Mutating a minibinder against V-type proton ATPase subunit F

Target, V-type proton ATPase subunit F from Cordyceps militaris: MASHADFKDRQFLAVIGDEDSVTGLLLAGIGHVTTGGDGQKNFLVVDNKTDTQAIESAFDRFTEERKDVGIVLINQHIADRIRHRLDTYTAAFPTVLEIPSKDHPYDPEKDSVLRRVRRLFGE

Starting binder, a helical design of 94 residues: GDDDDAEEIAEELLRQLKLQMDPLLRLLSAGADAEFVFSLALQVFEKFAEFAEKNSDDEEDLEEFLRKIMEIFEEFMRNMEAAAEARERRKRRR

Computed backbone of the complex, before any changes:
Amino acid sequence: MASHADFKDRQFLAVIGDEDSVTGLLLAGIGHVTTGGDGQKNFLVVDNKTDTQAIESAFDRFTEERKDVGIVLINQHIADRIRHRLDTYTAAFPTVLEIPSKDHPYDPEKDSVLRRVRRLFGE
Amino acid sequence: GDDDDAEEIAEELLRQLKLQMDPLLRLLSAGADAEFVFSLALQVFEKFAEFAEKNSDDEEDLEEFLRKIMEIFEEFMRNMEAAAEARERRKRRR
């Protein structure tokens, strides 16, 4: 039945981000995000010339068309450009996460969660 | 029964949550900042908890589900700690 196909293992990470963020994530954690057989890229590099429609199309591809993406990372400043689309996205999967850019460190609302991270470092 | 349907959905959510931890751990193991990876995990946890609250009217079932989510999060934290120690050992290797 089609409903079982909708629960594919969503193990891939996708990125919609500026050149620095995409490059850093590719080098740091995902290595080879391209699938040679499918020709599907799990990322979109956004620059000043990338229009909003291209960003929205990649978002729809990663969240709706592809059934194997579990997490979509998007720079916060890029997410702001498609805020309406993100506000209407209510599904638990895939999970859309906003990330800071290199020049915008995570602002410390320093809640109890960050204190747990410090404990992991032996604090 | 009706409880079977809610429990089946909850089990699928927990399975998907565990699957989402894998790419986060790969980022950490490859060298991503631990505080950054932790913030991503927290966002995932929060979205799952919000989804569960929105779709559950039974307080007892919600509390059990949140407990299971916390168990997955604690396992993730242990895996993060192990990965951080391995990275520290590599830095200290002479």

The site was a largely nonpolar surface formed by target strand residues Leu13, Ile71, Leu73, Thr95 and Leu97, bordered by loops carrying Asp9, Ala92 and Phe93. The binder's first two helices lay across it. All structures and binding outcomes here were computed, and none was measured. Each mutant was made from and compared with the reference, the best design up to that point.

R15N+Q16I+A32Y+V44M altered binder Arg15, which formed a salt bridge with target Asp9, and residues touching target Phe93, Ala28 (faintly) and Leu97. The mutant came out far behind in the prediction. It had no reliable pose, so the damage could not be traced to one mutation.

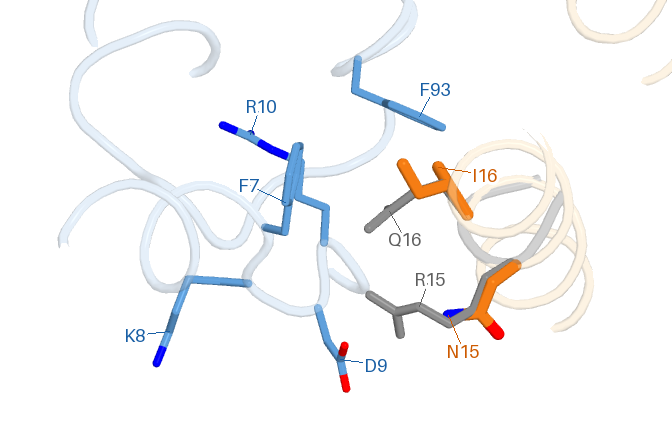
Q16I and R15N laid onto the reference pose near target Asp9 and Phe93, with old side chains gray, new ones orange and target residues blue. These views use one predicted model apiece and draw its polar contacts as dashes; the text counts only contacts that most of the models share.

R15L+L17P+L24V+L27H changed the same binder arginine, Leu17, which lacked a steady contact, and the leucines against target Ile71 and Gly29. It ranked far worse and could not be placed confidently. Proline may have disrupted the first helix, though it was not tested alone.

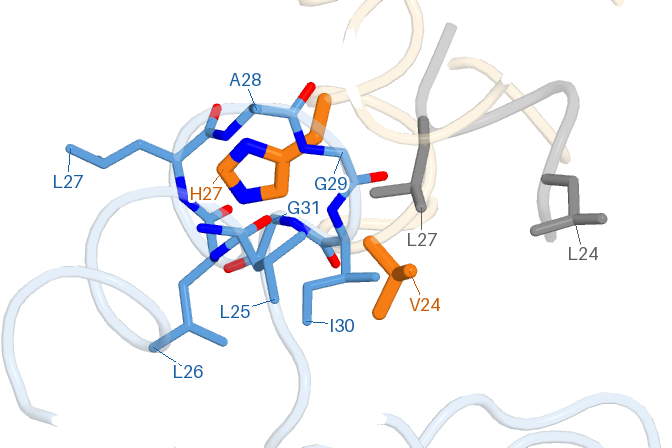
L27H and L24V laid onto the reference pose near target Ala28, Gly29 and Ile30.

F48Y added a hydroxyl to a second-helix ring that grazed target Ala92 and Thr95. This ranked better and became the reference. Binder Tyr48 rested against target Ala92, suggesting that a ring with a polar tip suited this loop.

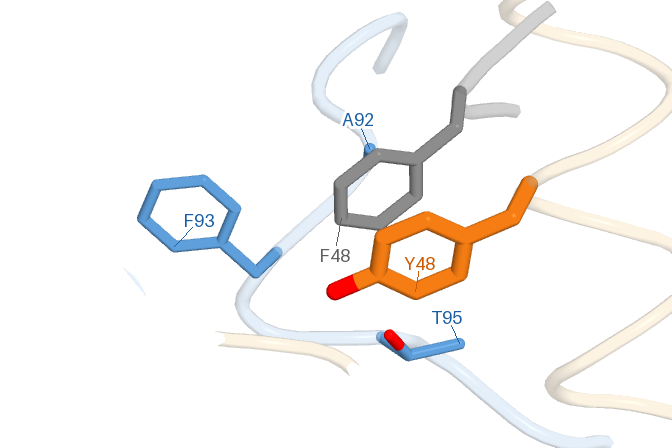
F48Y beside target Ala92, Phe93 and Thr95.

Q20Y replaced a first-helix glutamine that touched target Ile71 and hydrogen-bonded to target Thr95 and the Gly70 backbone. The prediction put it far behind. No dependable pose emerged; the ring was probably too bulky and unable to reproduce the amide's bonds.

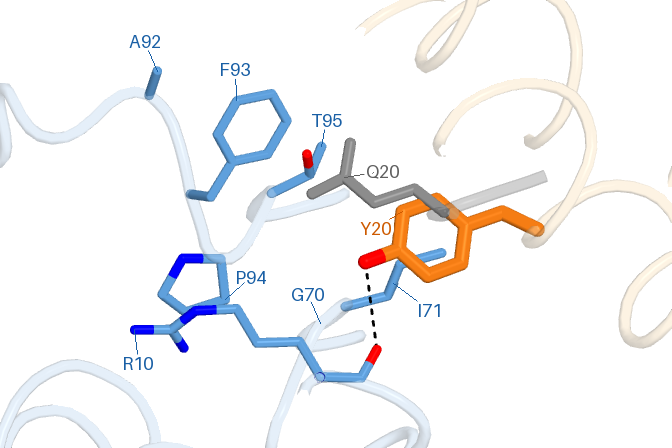
Q20Y near target Gly70, Ile71 and Thr95.

E12D shortened a first-helix glutamate lying against target Phe7. It ranked worse. Binder Asp12 kept that contact, while binder Arg26 lost a hydrogen bond to the target backbone and Gln16 gained one. These contacts offered no clear explanation.

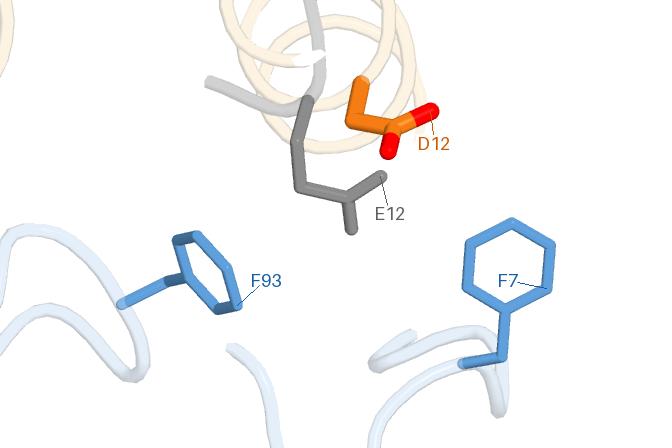
E12D beside target Phe7 and Phe93.

E12Y+L27M+E46I+F51M changed residues touching target Phe7, Leu13 and Ala92, plus binder Glu46, which sat near the like-charged target Asp111. The mutant came out behind. Binder Tyr12 reached target Lys8 and Phe93, but the pose shifted, breaking the bond from binder Gln20 to target Thr95 and parting binder Leu24 from target Ile71. New loop contacts apparently failed to repay losses on the strands.

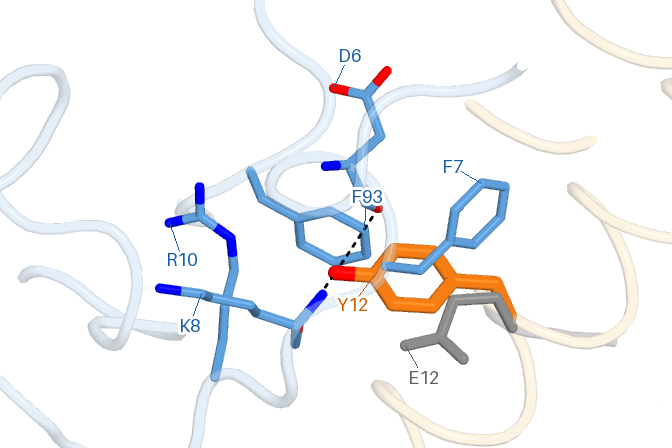
E12Y near target Phe7, Lys8 and Phe93, with the old binder laid onto the new pose.

V44Q put an amide where a second-helix valine met target Leu97. It ranked worse. Binder Gln44 touched target Ile71 and hydrogen-bonded to Thr95, but the binder moved and its Gln20 lost its bonds to target Gly70 and Thr95. The glutamines may have competed for one spot.

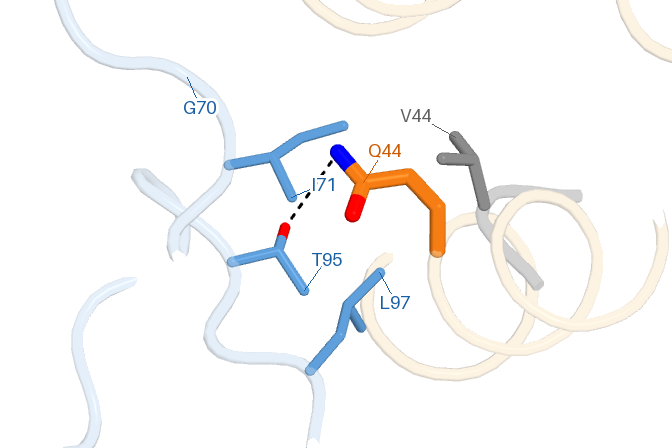
V44Q among target Ile71, Thr95 and Leu97.

P23I replaced a first-helix proline touching target Gln11 and Leu13. The mutant came out ahead in the prediction and was carried forward. Binder Ile23 kept those contacts and added target Gly70 and Ile71, probably filling space better while sparing the helix a proline.

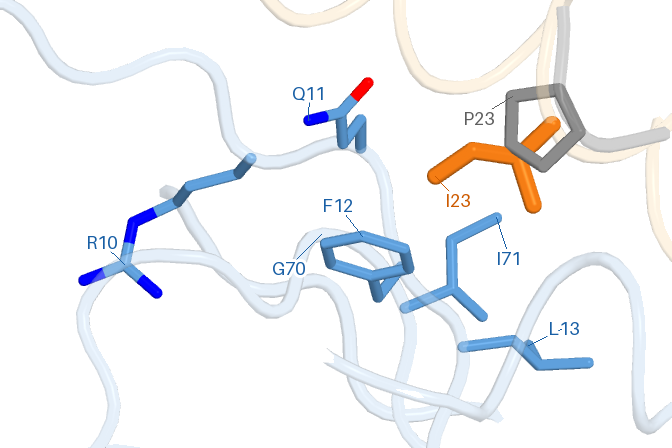
P23I among target Gln11, Leu13, Gly70 and Ile71.

Q20Y was tried on this new reference, where binder Gln20 still bonded to target Gly70 and Thr95. Again it ranked far worse, with no trustworthy pose. Changing the neighbouring proline had apparently made no room for a ring.

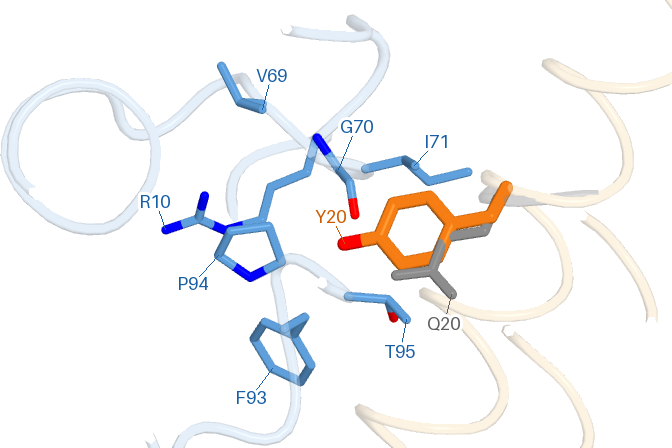
Q20Y laid onto the reference pose near target Gly70, Ile71 and Thr95.

Q20N+A30G+K47H+A49I shortened that amide and changed binder Ala30 (on target Gly29), Lys47 (on target Thr95) and Ala49 (no steady contact). It ranked better, and all four mutations were kept. Binder Asn20 preserved the amide's bonds, and Gly30 only brushed the target. Binder His47 hydrogen-bonded to the target Ala92 backbone, while binder Ile49 reached Val117 on a target helix. Either new contact could have helped.

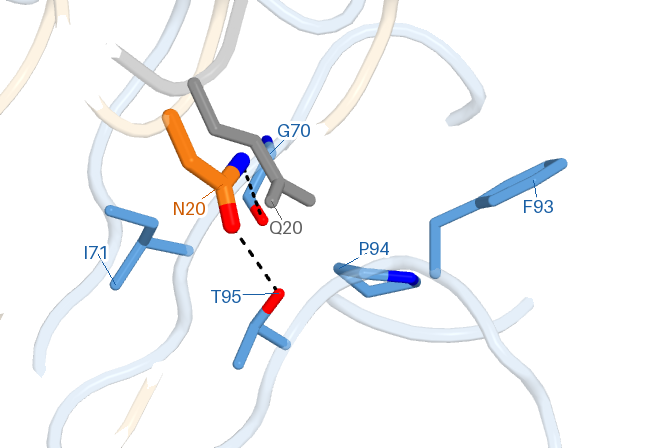
Q20N beside target Gly70, Ile71 and Thr95.

S39F enlarged a second-helix serine touching target Tyr106. The ranking hardly moved, and the reference stayed. Binder Phe39 met the same tyrosine, but binder Gln43 lost its bond to target Glu98 and binder Val44 left target Leu97, perhaps cancelling any gain.

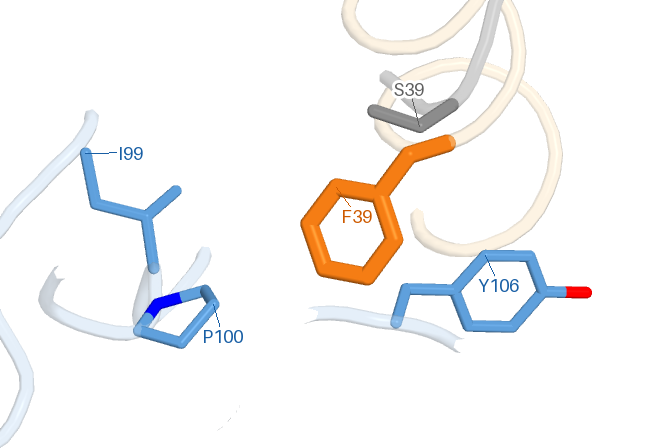
S39F near target Ile99, Pro100 and Tyr106.

D22R reversed a first-helix charge that had no steady target contact. It came out about level and was not kept. The arginine found no partner either, which probably explained the indifference.

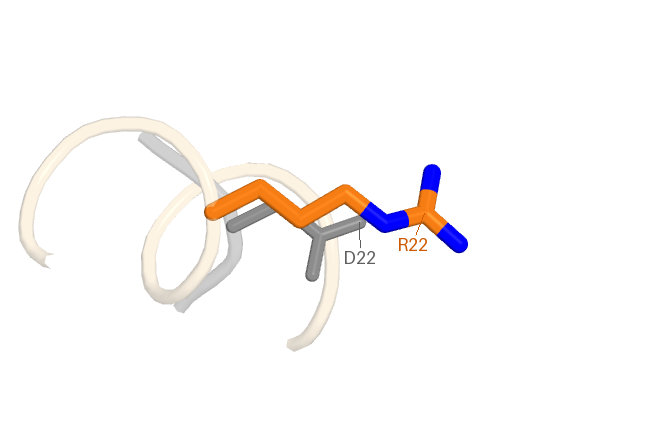
D22R, with no target residue close enough to draw.

H47Q removed the binder histidine that lay against target Ala92 and Thr95 and bonded to the former's backbone. This mutant fell behind in the prediction. Binder Gln47 bonded to the target Val96 backbone instead, and binder Asn20 lost its bond to target Gly70. The ring seemed better at holding the binder in place.

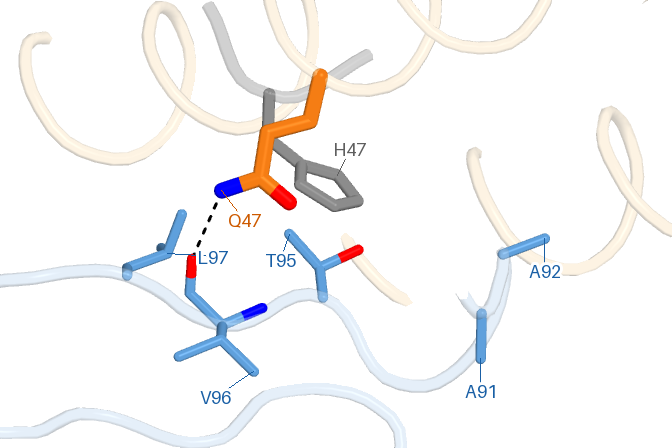
H47Q near target Ala92, Thr95 and Val96.

L13A trimmed a first-helix leucine resting on target Phe93. It ranked about the same and was set aside. Binder Ala13 still touched that ring and binder Tyr48 joined it, possibly compensating. The salt bridge from binder Arg15 to target Asp9 vanished without evident net cost.

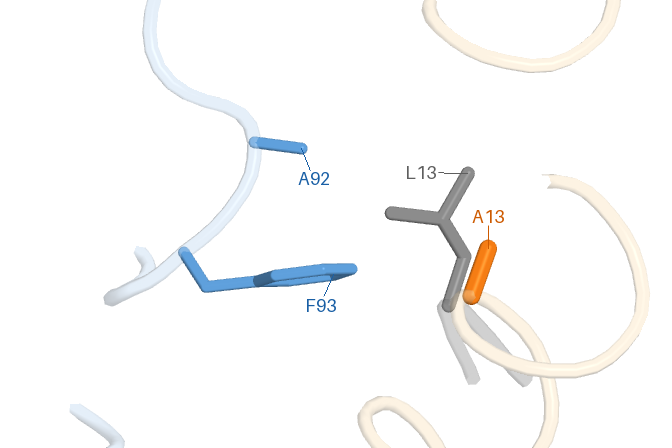
L13A beside target Ala92 and Phe93.

R15Y+L19F+L27R+F38M changed binder Arg15 and Leu19, both at target Asp9, binder Leu27, on target Leu13 and Leu25, and binder Phe38, which had no steady contact. It came out far behind, lacking a credible pose. Placing a charge against leucines was one plausible cause among several.

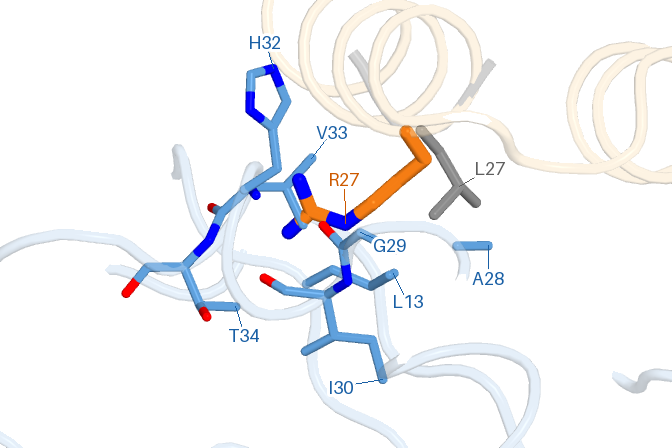
L27R laid onto the reference pose near target Leu13, Gly29 and Ile30.

D4E+L42M+Q43G+M70E changed binder Asp4 (no steady contact), Leu42 (on target Leu114), Gln43 (on target Leu97 and Lys110, and bonded to the Glu98 backbone) and third-helix Met70 (on target Phe121). The set ranked better and became the reference. Binder Gly43 and Glu70 scarcely touched the target, but binder Met42 and Glu46 now met target Val117, and binder Phe45 met target Phe121. Removing the glutamine may have let the second helix settle against this target helix, although no mutation was isolated.

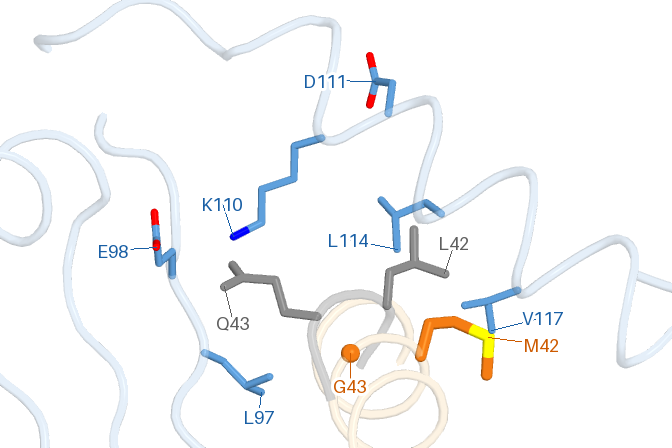
L42M and Q43G near target Leu97, Leu114 and Val117.

I23T+F45L+E70R+F73R altered binder Ile23, nestled among target Gln11, Leu13 and Ile71, along with the phenylalanines against target Phe121 and the glutamate grazing it. The mutant ranked worse. Binder Thr23 bonded to the target Gln11 backbone but packed less widely, and the other new residues made no steady contact. Lost nonpolar packing at either patch was the likely cost.

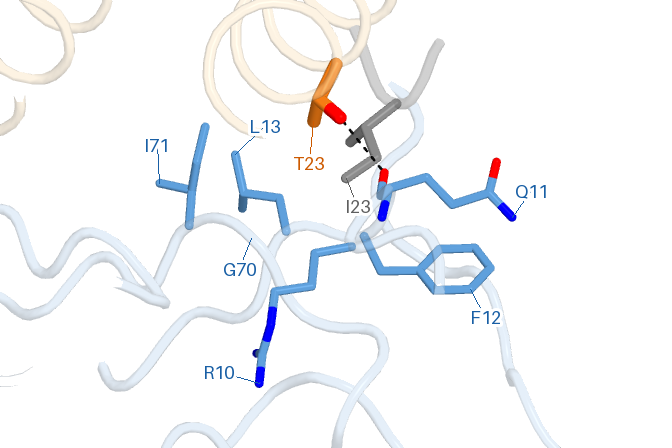
I23T among target Gln11, Leu13 and Ile71.

L13Y+V44L+Y48M+I49A changed binder Leu13 and Tyr48 (on target Phe93), Val44 (on target Thr95) and Ile49 (on target Leu120 and Phe121). The prediction was roughly a tie, so the reference stood. Binder Tyr13 and Met48 held target Phe93, and binder Leu44 added target Ile71 and Leu97. However, binder Ala49 lost contact and binder Asn20 lost its bond to target Thr95, so gains and losses may have balanced.

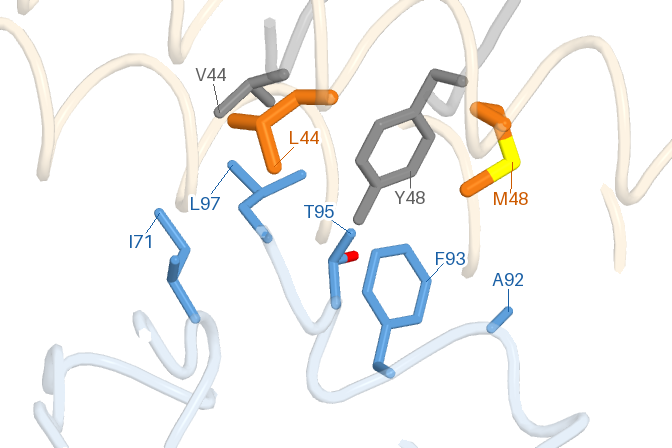
V44L and Y48M near target Ile71, Phe93 and Leu97.

The best design overall carried D4E+Q20N+P23I+A30G+L42M+Q43G+K47H+F48Y+A49I+M70E. It ranked far better than the start, and its predicted interface was confident.

Final binder: GDDEDAEEIAEELLRQLKLNMDILLRLLSGGADAEFVFSLAMGVFEHYIEFAEKNSDDEEDLEEFLRKIEEIFEEFMRNMEAAAEARERRKRRR

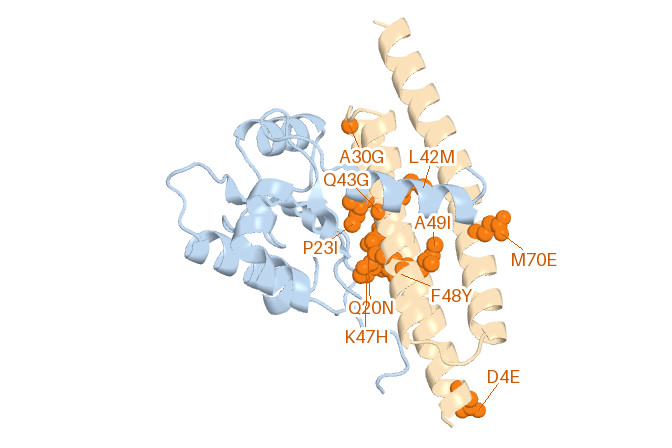
The final complex, with the target pale blue, the binder pale orange and side chains that differ from the start as orange spheres.

The predictions favored an amide at binder position 20, bonding to target Gly70 and Thr95, with isoleucine at binder position 23 filling the nonpolar space beside it. At the target's Ala92 and Phe93 loop, they preferred binder His47 to glutamine and Tyr48 to phenylalanine. Nonpolar binder Leu24, Leu27, Phe36, Leu40 and Val44 covered the target strands. Binder Met42, Phe45, Ile49, Ile69 and Phe73 covered the target helix around Val117 and Phe121, though support for that patch came only from combined mutations. Binder positions 13, 22 and 39 tolerated the changes tried.

The predictions disfavored tyrosine at binder position 20, glutamine at 44 and aspartate at 12. Less certainly, they argued against a new proline in the first helix, polar replacements at binder positions 23, 27 and 73, and extra contacts gained by shifting the binder off its hydrogen bonds to the target.